The target is the Halobacterial output domain-containing protein.

Target sequence: MDRLFPATYSAGDPRSNVVENGTSHRIDDDETPVQVVVDAVATAENQDATSLSPIYNVVASDALNRLLADNQGDVEVSFTYHGYQVAASSAEVVLKPVE

Starting minibinder: PPTATLVIEREGGRLRFDVVFSDPGRPPLEISARVDDAEQAARIARLGEEISPHAIRAFLRRVRRALRRALQ

Folding the sequences together gives this model.
Amino acid sequence: MDRLFPATYSAGDPRSNVVENGTSHRIDDDETPVQVVVDAVATAENQDATSLSPIYNVVASDALNRLLADNQGDVEVSFTYHGYQVAASSAEVVLKPVE
Amino acid sequence: PPTATLVIEREGGRLRFDVVFSDPGRPPLEISARVDDAEQAARIARLGEEISPHAIRAFLRRVRRALRRALQ
């Protein structure tokens, strides 16, 4: 039923892959979904993560991380952050520019 | 005014639900999940309530209660 959002990304980032209409970013064992969201957006914006508006203005970091960790593979949360549509699951974050 | 759309569907022995929250002036929030029972759905909705903008939280509590009743 649910599947990865299509994504497109810049070539040369070994941690991301092109999917149909966005960029997929894997969440490693030592990372949290929120950490990966912020890092992926910072990379896409070519800015330091500290230059972005706080993600907790759109989602509560602890709650998002807990939701995805407790329900691996069965939950996906989508929201807009810094002009990107973000789709986060326990395995990956997909970014798509907002039109 | 804040709005939410709730869809619940049966997928074999599991349930799928999608909730989309819209609040004017704020980014929309969507939660999609497949769950085994009503208690898992309630936990996911409760955590979703914690991650949403404050103005939508009272509506999420209503959705969580409705999910529990529908899935009993």

All structures and effects on binding described here were computed, not measured.

## Threonine at 27

The model said the binder swap Pro27→Thr weakened the interface. The loop proline had rested against the target's Thr80, and without it the binder could not be placed reliably. Its rigid ring may have held the loop in shape. The starting design remained the baseline, the best so far, on which each new variant was built.

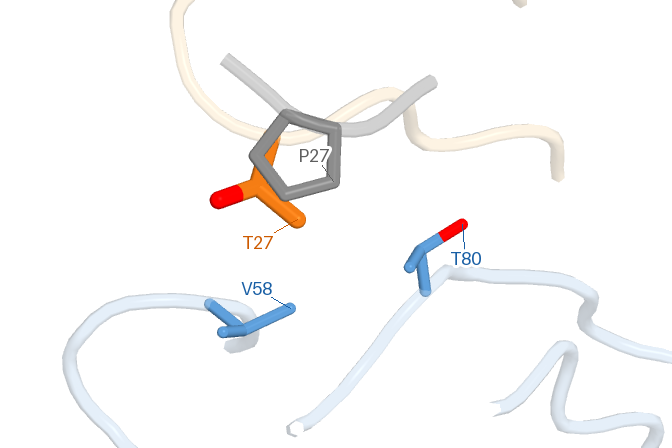
Pro27→Thr, with the old side chain in gray, the new one in orange and the target's Val58 and Thr80 in blue. Throughout, dashed lines are the polar contacts of just the one model drawn; a bond that most other predictions lack is treated as absent in the text.

## Positions 31, 34 and 40

After Ile31→Ser/Arg34→Met/Gln40→Asn, predicted affinity was lower. In the binder's third strand, Ile31 had lain against the target's Val77, and Arg34 had made a backbone hydrogen bond with its Asp74. Gln40, in the first helix, only grazed target Asn71. The variant's pose was uncertain, but losing isoleucine's hydrophobic bulk was a plausible cost.

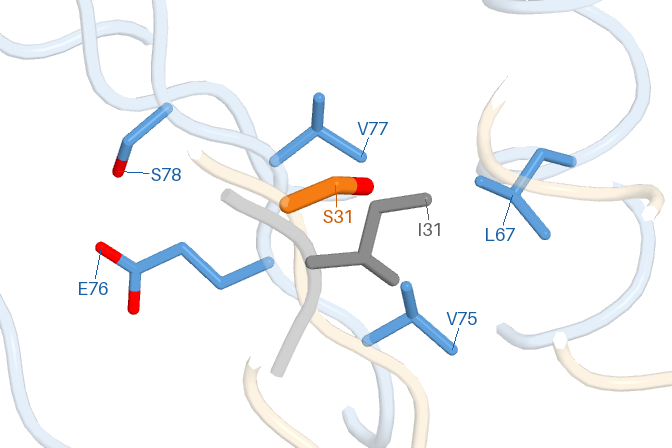
Ile31→Ser, overlaid on the baseline pose near target Leu67, Val75 and Val77.

## Positions 16, 27 and 50

With Arg16→Lys/Pro27→Ile/Glu50→Ile, the binder was expected to bind more loosely. Arg16, in the second strand, had no consistent partner, but the other swaps removed the proline beside target Thr80 and a helix salt bridge to target Arg66. Either loss could explain why no dependable pose emerged.

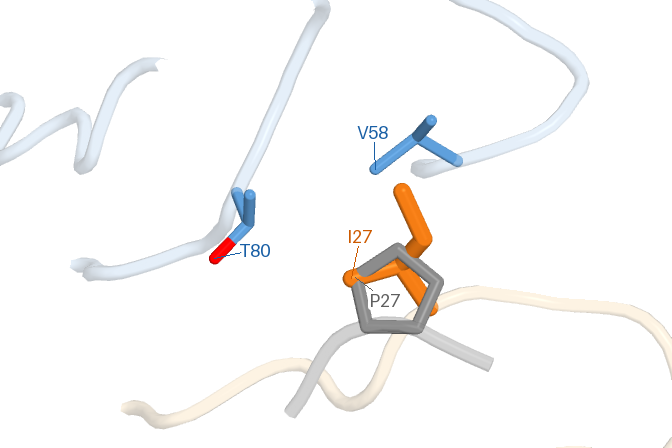
Pro27→Ile beside target Val58 and Thr80.

## Methionines at 11 and 33

The binder bearing Glu11→Met/Ala33→Met was predicted to stick worse than the baseline. Glu11, in the first strand, had only brushed the target's Met1, whereas Ala33, in the third, sat against its Val75. Methionine may have been too long for that spot, though the new contacts were unresolved.

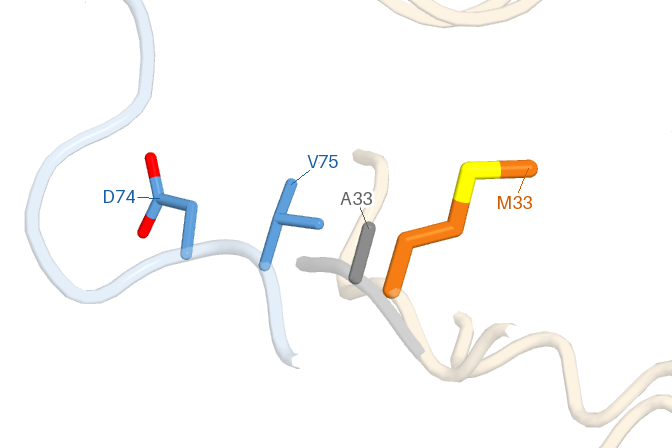
Ala33→Met beside target Asp74 and Val75.

## Aromatics at 16 and 31

The short version for Arg16→Tyr/Ile31→Trp: worse predicted binding. Of the original pair, only Ile31 had a steady contact, with target Val77. Tryptophan is also hydrophobic, but its broad rings may not have fitted there, and the model found no convincing arrangement.

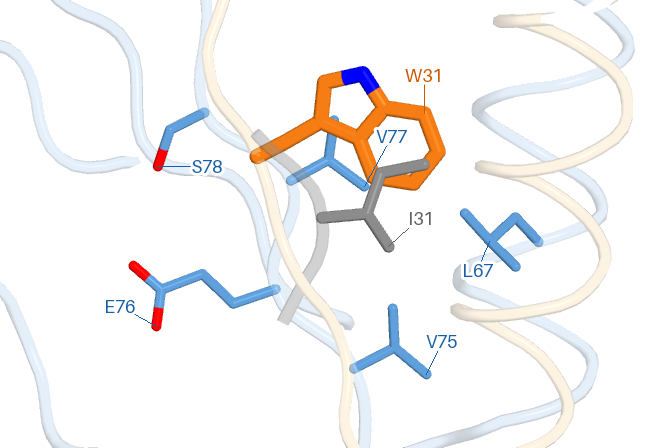
Ile31→Trp, overlaid on the baseline pose near target Leu67, Val75 and Val77.

## Tyrosine at 27

Once Pro27→Tyr was introduced, the modelled interaction weakened. The contact with target Thr80 gave way to an uncertain pose. Small threonine and large tyrosine had now each lost on their own, suggesting that proline's shape mattered more than its size.

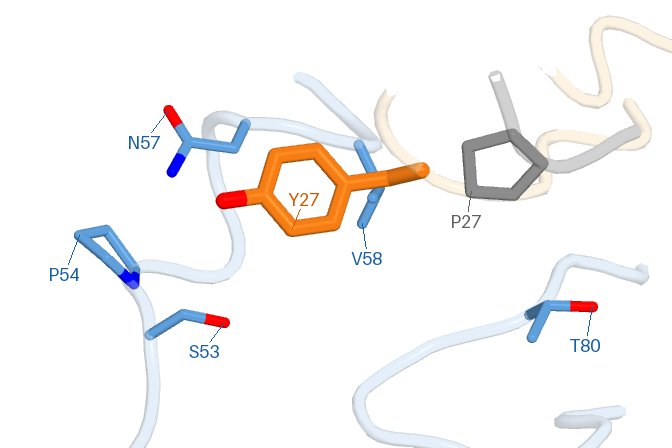
Pro27→Tyr, overlaid on the baseline pose near target Asn57, Val58 and Thr80.

## Lysines at 16 and 50

According to the model, Arg16→Lys/Glu50→Lys weakened the interface. The first swap preserved a charge with no steady target partner. The second turned the negative partner of target Arg66 positive, so repulsion may have replaced a salt bridge, although the pose was too doubtful to confirm it.

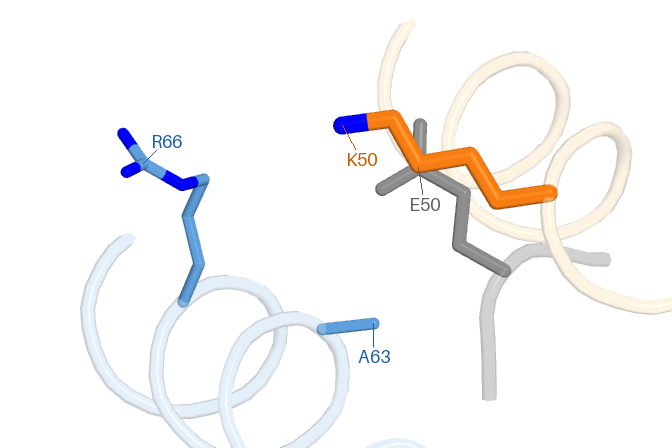
Glu50→Lys beside target Ala63 and Arg66.

## Positions 11 and 28

Computed affinity fell after Glu11→Gln/Pro28→Glu. Glu11 had skimmed the target's Met1, and Pro28 its Ser78, Phe79 and Thr80. Such faint contacts hardly explained the loss of a clear pose, but removing a proline may have loosened the binder's loop.

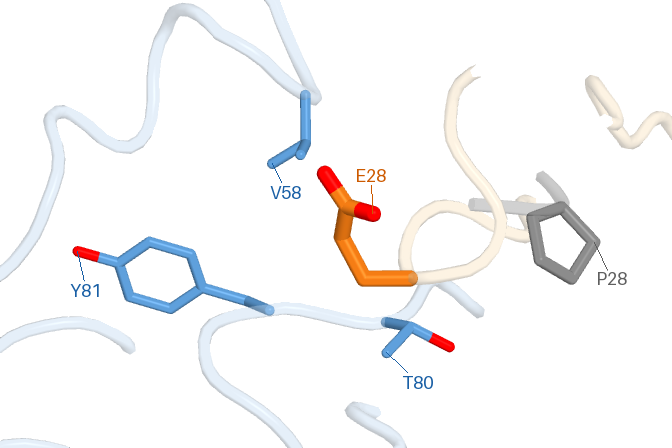
Pro28→Glu, overlaid on the baseline pose near target Val58, Thr80 and Tyr81.

## Positions 16 and 30

The Arg16→Lys/Glu30→Asp variant was predicted to bind more loosely. Both swaps kept their charge, and Glu30 had bonded to target Ser78 through backbone atoms that aspartate also has. Aspartate is less suited to strands, which might explain why the binder no longer settled into place.

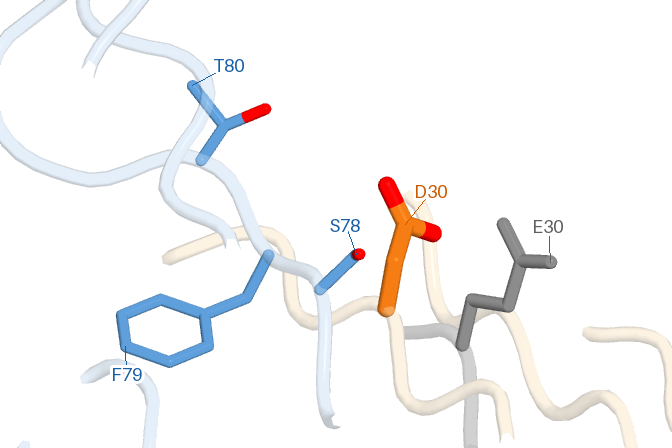
Glu30→Asp, overlaid on the baseline pose near target Ser78, Phe79 and Thr80.

## Positions 16, 30 and 40

Carrying Arg16→Glu/Glu30→Tyr/Gln40→Arg, the binder was expected to stick less well than the baseline. The only firm contact among these positions had been Glu30's backbone bond to target Ser78. Every swap altered charge, and with the new pose unclear, the cause remained open.

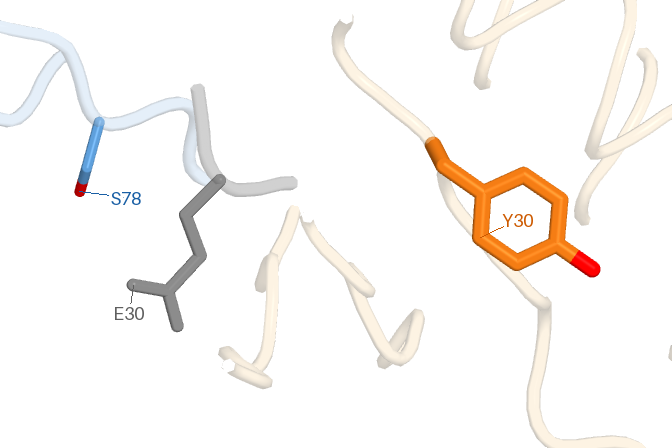
Glu30→Tyr, overlaid on the baseline pose near target Ser78.

## Positions 33 and 34

For Ala33→Tyr/Arg34→Ile, the forecast was worse binding. These strand residues had supplied a contact with the target's Val75 and a backbone bond to its Asp74. No trustworthy pose followed, perhaps because tyrosine crowded a space suited to alanine.

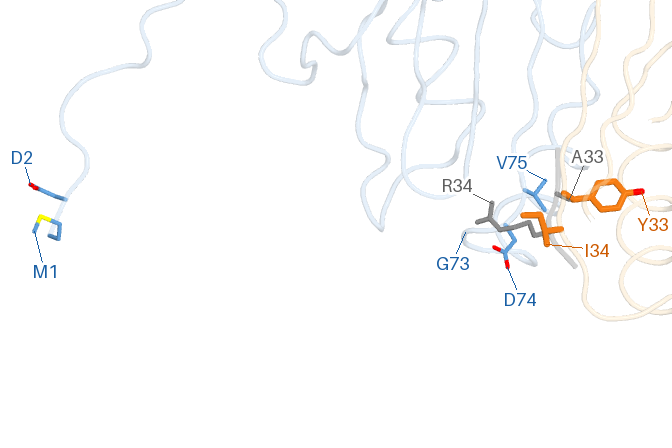
Ala33→Tyr/Arg34→Ile near target Gly73, Asp74 and Val75.

## Positions 29, 43 and 52

With Leu29→Ile/Arg43→Lys/Ser52→Pro in place, the predicted interaction strengthened. Leu29 had pressed against the target's Phe79, whereas Ile29 lightly touched its Val58, Val59, Val77, Ser78 and Phe79. In the binder's helix, Lys43 just reached target Asp70, where arginine had made no lasting contact. Loop position 52 had no steady partner before or after.

These light contacts did not explain the gain. Isoleucine may have favored the strand and proline stiffened the loop, but no swap was tested alone. This variant became the baseline.

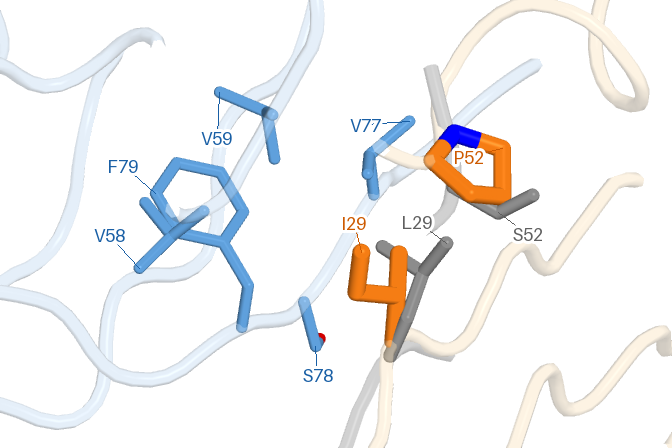
Leu29→Ile/Ser52→Pro, shown with target Val58, Val59, Val77, Ser78 and Phe79.

## Valine at 51

The model said Ile51→Val greatly weakened the interface. At the end of the binder's first helix, Ile51 had nestled among the target's Val59, Ala63, Leu64 and Leu67 and made a backbone bond with its Ala60. Valine is one carbon smaller, and in this baseline the reduced packing may have been enough to leave the pose undefined.

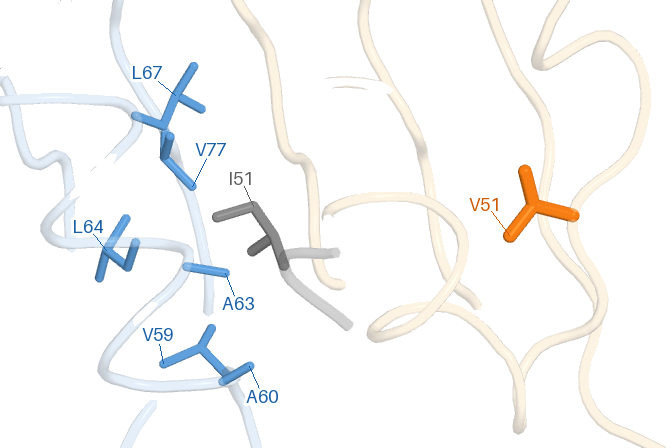
Ile51→Val, overlaid on the baseline pose near target Val59, Ala63, Leu64 and Leu67.

## Glutamate at 31

After Ile31→Glu, predicted affinity was far lower. Ile31 had contacted target Leu67 and Val77, and the variant could not be positioned with any certainty. Burying a charge against those hydrophobic side chains was probably costly. Unlike the serine and tryptophan variants, this one isolated the position's importance.

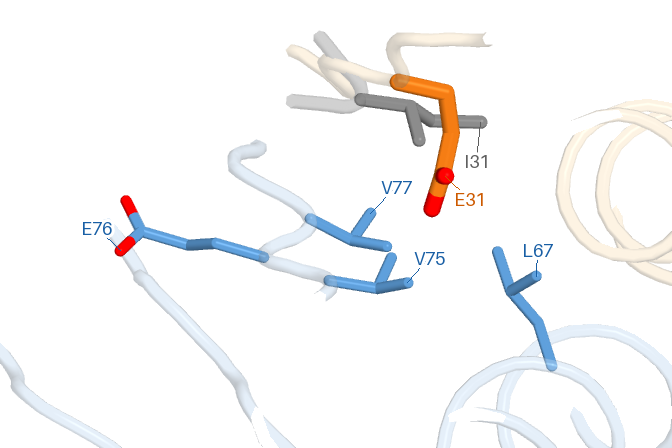
Ile31→Glu, overlaid on the baseline pose near target Leu67 and Val77.

## Positions 29 and 40

With Ile29→Val/Gln40→Lys, the binder was modelled as binding more loosely. Both original residues had made only glancing contacts, Ile29 around the target's Phe79 and Gln40 with its Asn71. Valine may have fallen short of the hydrophobic surface, but the pose was unreliable and either swap could have been responsible.

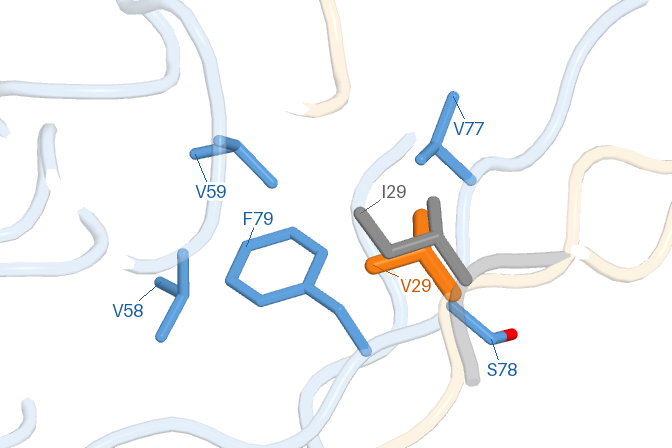
Ile29→Val, overlaid on the baseline pose near target Val58, Val59 and Phe79.

## Arginine at 32

The binder bearing Ser32→Arg was predicted to stick better than the baseline. Serine had made a backbone hydrogen bond with target Glu76. Arginine kept that bond and added a salt bridge to the same residue, so the gain plausibly came from matching a charge without disturbing the paired strands. The swap was carried forward.

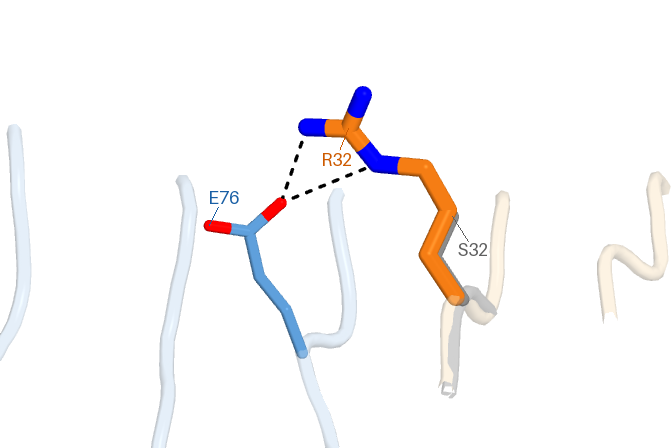
Ser32→Arg beside target Glu76.

## Charges at 27 and 33

The short version for Pro27→Glu/Ala33→Arg: much worse predicted binding. Compact residues that had leaned on the target's Thr80 and Val75 became longer and charged, and no credible pose remained. This fitted earlier results at both positions, without separating their effects.

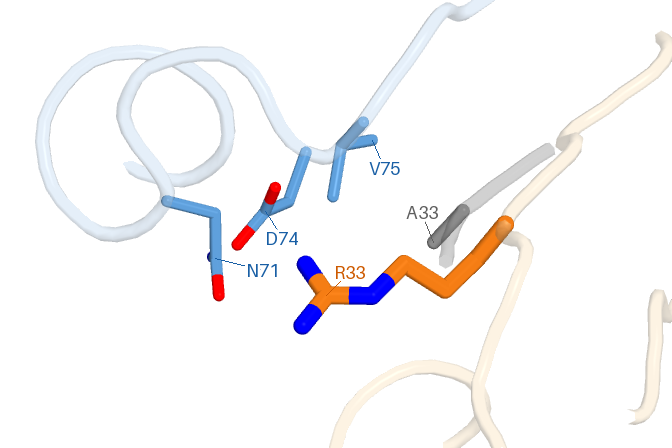
Ala33→Arg near target Asn71, Asp74 and Val75.

## Positions 51 and 53

Once Ile51→Val/Pro53→Arg was introduced, the computed interaction strengthened greatly. Val51 kept the backbone bond to target Ala60 and the contacts with Val59 and Ala63, while giving up Leu64 and Leu67. In the following binder loop, Pro53 had rested on target Asn57 and Val58. Arg53 instead hydrogen-bonded to the backbone of target Tyr56 and lay along Tyr56, Val59 and Ala60. Binder Leu47 also gained contact with target Arg66.

Valine alone had done badly in an earlier baseline, so Arg53 probably drove the gain, its long stem providing packing and its tip a hydrogen bond. It was never tested alone, however, and Arg32 was now present too. Both swaps joined the baseline.

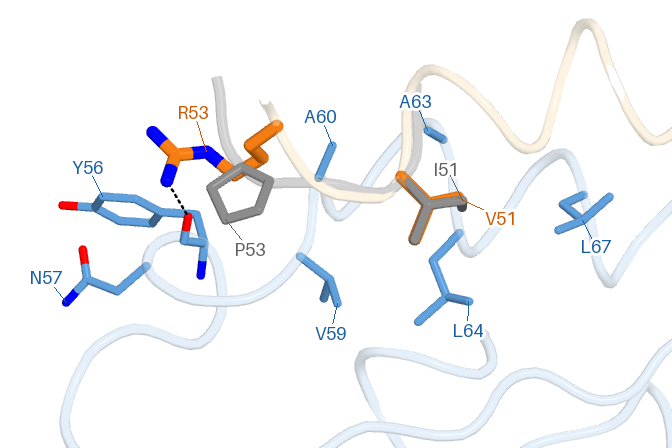
Ile51→Val/Pro53→Arg near target Tyr56, Val59, Ala60 and Ala63.

## Proline at 33

In the model, Ala33→Pro sharply weakened the interface. Alanine had sat against the target's Val75, but proline only grazed it and Asp74. Binder Arg34 picked up contacts with both, yet Arg14 lost its salt bridge to target Asp74, and the binder's Ile44 and Leu47 lost their packing with target Leu67 and Arg66, respectively. Proline restricts the backbone and lacks an amide hydrogen, so it may have distorted the strand and shifted its neighbors. The swap was dropped.

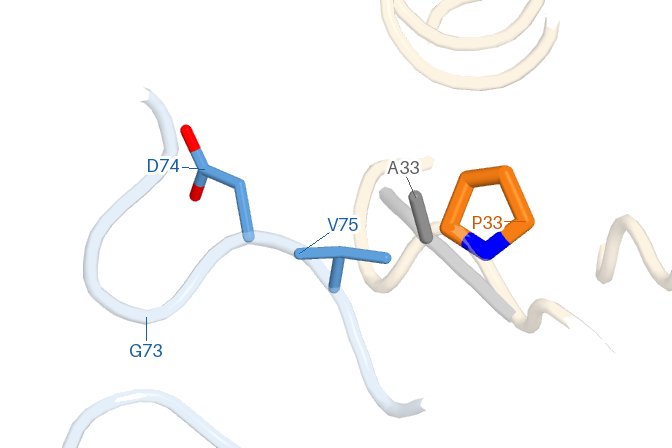
Ala33→Pro near target Gly73, Asp74 and Val75.

## What the target wants

The best design carried Leu29→Ile/Ser32→Arg/Arg43→Lys/Ile51→Val/Ser52→Pro/Pro53→Arg. It had a confidently modelled interface and was predicted to bind far better than the start.

Final sequence: PPTATLVIEREGGRLRFDVVFSDPGRPPIEIRARVDDAEQAAKIARLGEEVPRHAIRAFLRRVRRALRRALQ

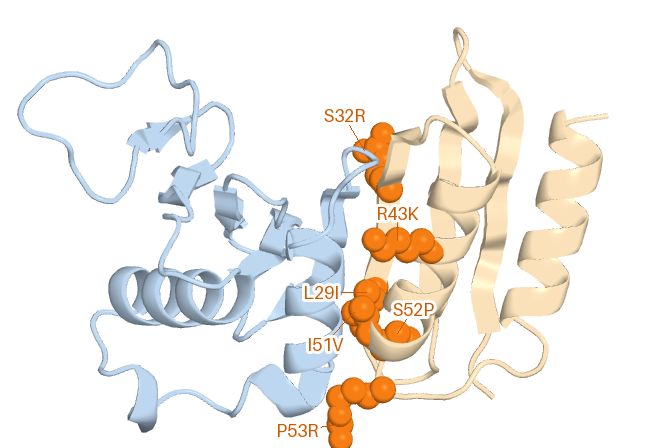
The final complex, with the target in pale blue, the binder in pale orange and side chains changed from the start as orange spheres.

The predictions favored a binder strand paired with the target's, using the backbones of Glu30 and Arg32 to bond with target Ser78 and Glu76. Around those bonds they favored closely fitting nonpolar side chains: Pro27 against target Thr80, Ile29 against target Phe79, Ile31 against target Leu67 and Val77, and little Ala33 against target Val75.

The binder's helix added hydrophobic Ile44, Leu47 and Val51, which together covered the target's Val59, Ala63, Arg66, Leu67 and Val75. Valine at 51 was favored only in the design that also had Arg53 reaching to target Tyr56. Positive residues suited the target's acids, with binder Arg14 bridging to Asp74 and binder Lys43 to Asp70. Arg32 bridged to target Glu76 when introduced, though only its backbone bond was evident in the final complex.

The predictions argued against replacing the binder's Pro27, putting a charge at 31 or placing proline at 33. Less directly, since other swaps came along, they also disfavored a much smaller or larger residue at 31, bulk at 33 and loss of the negative charge at 50.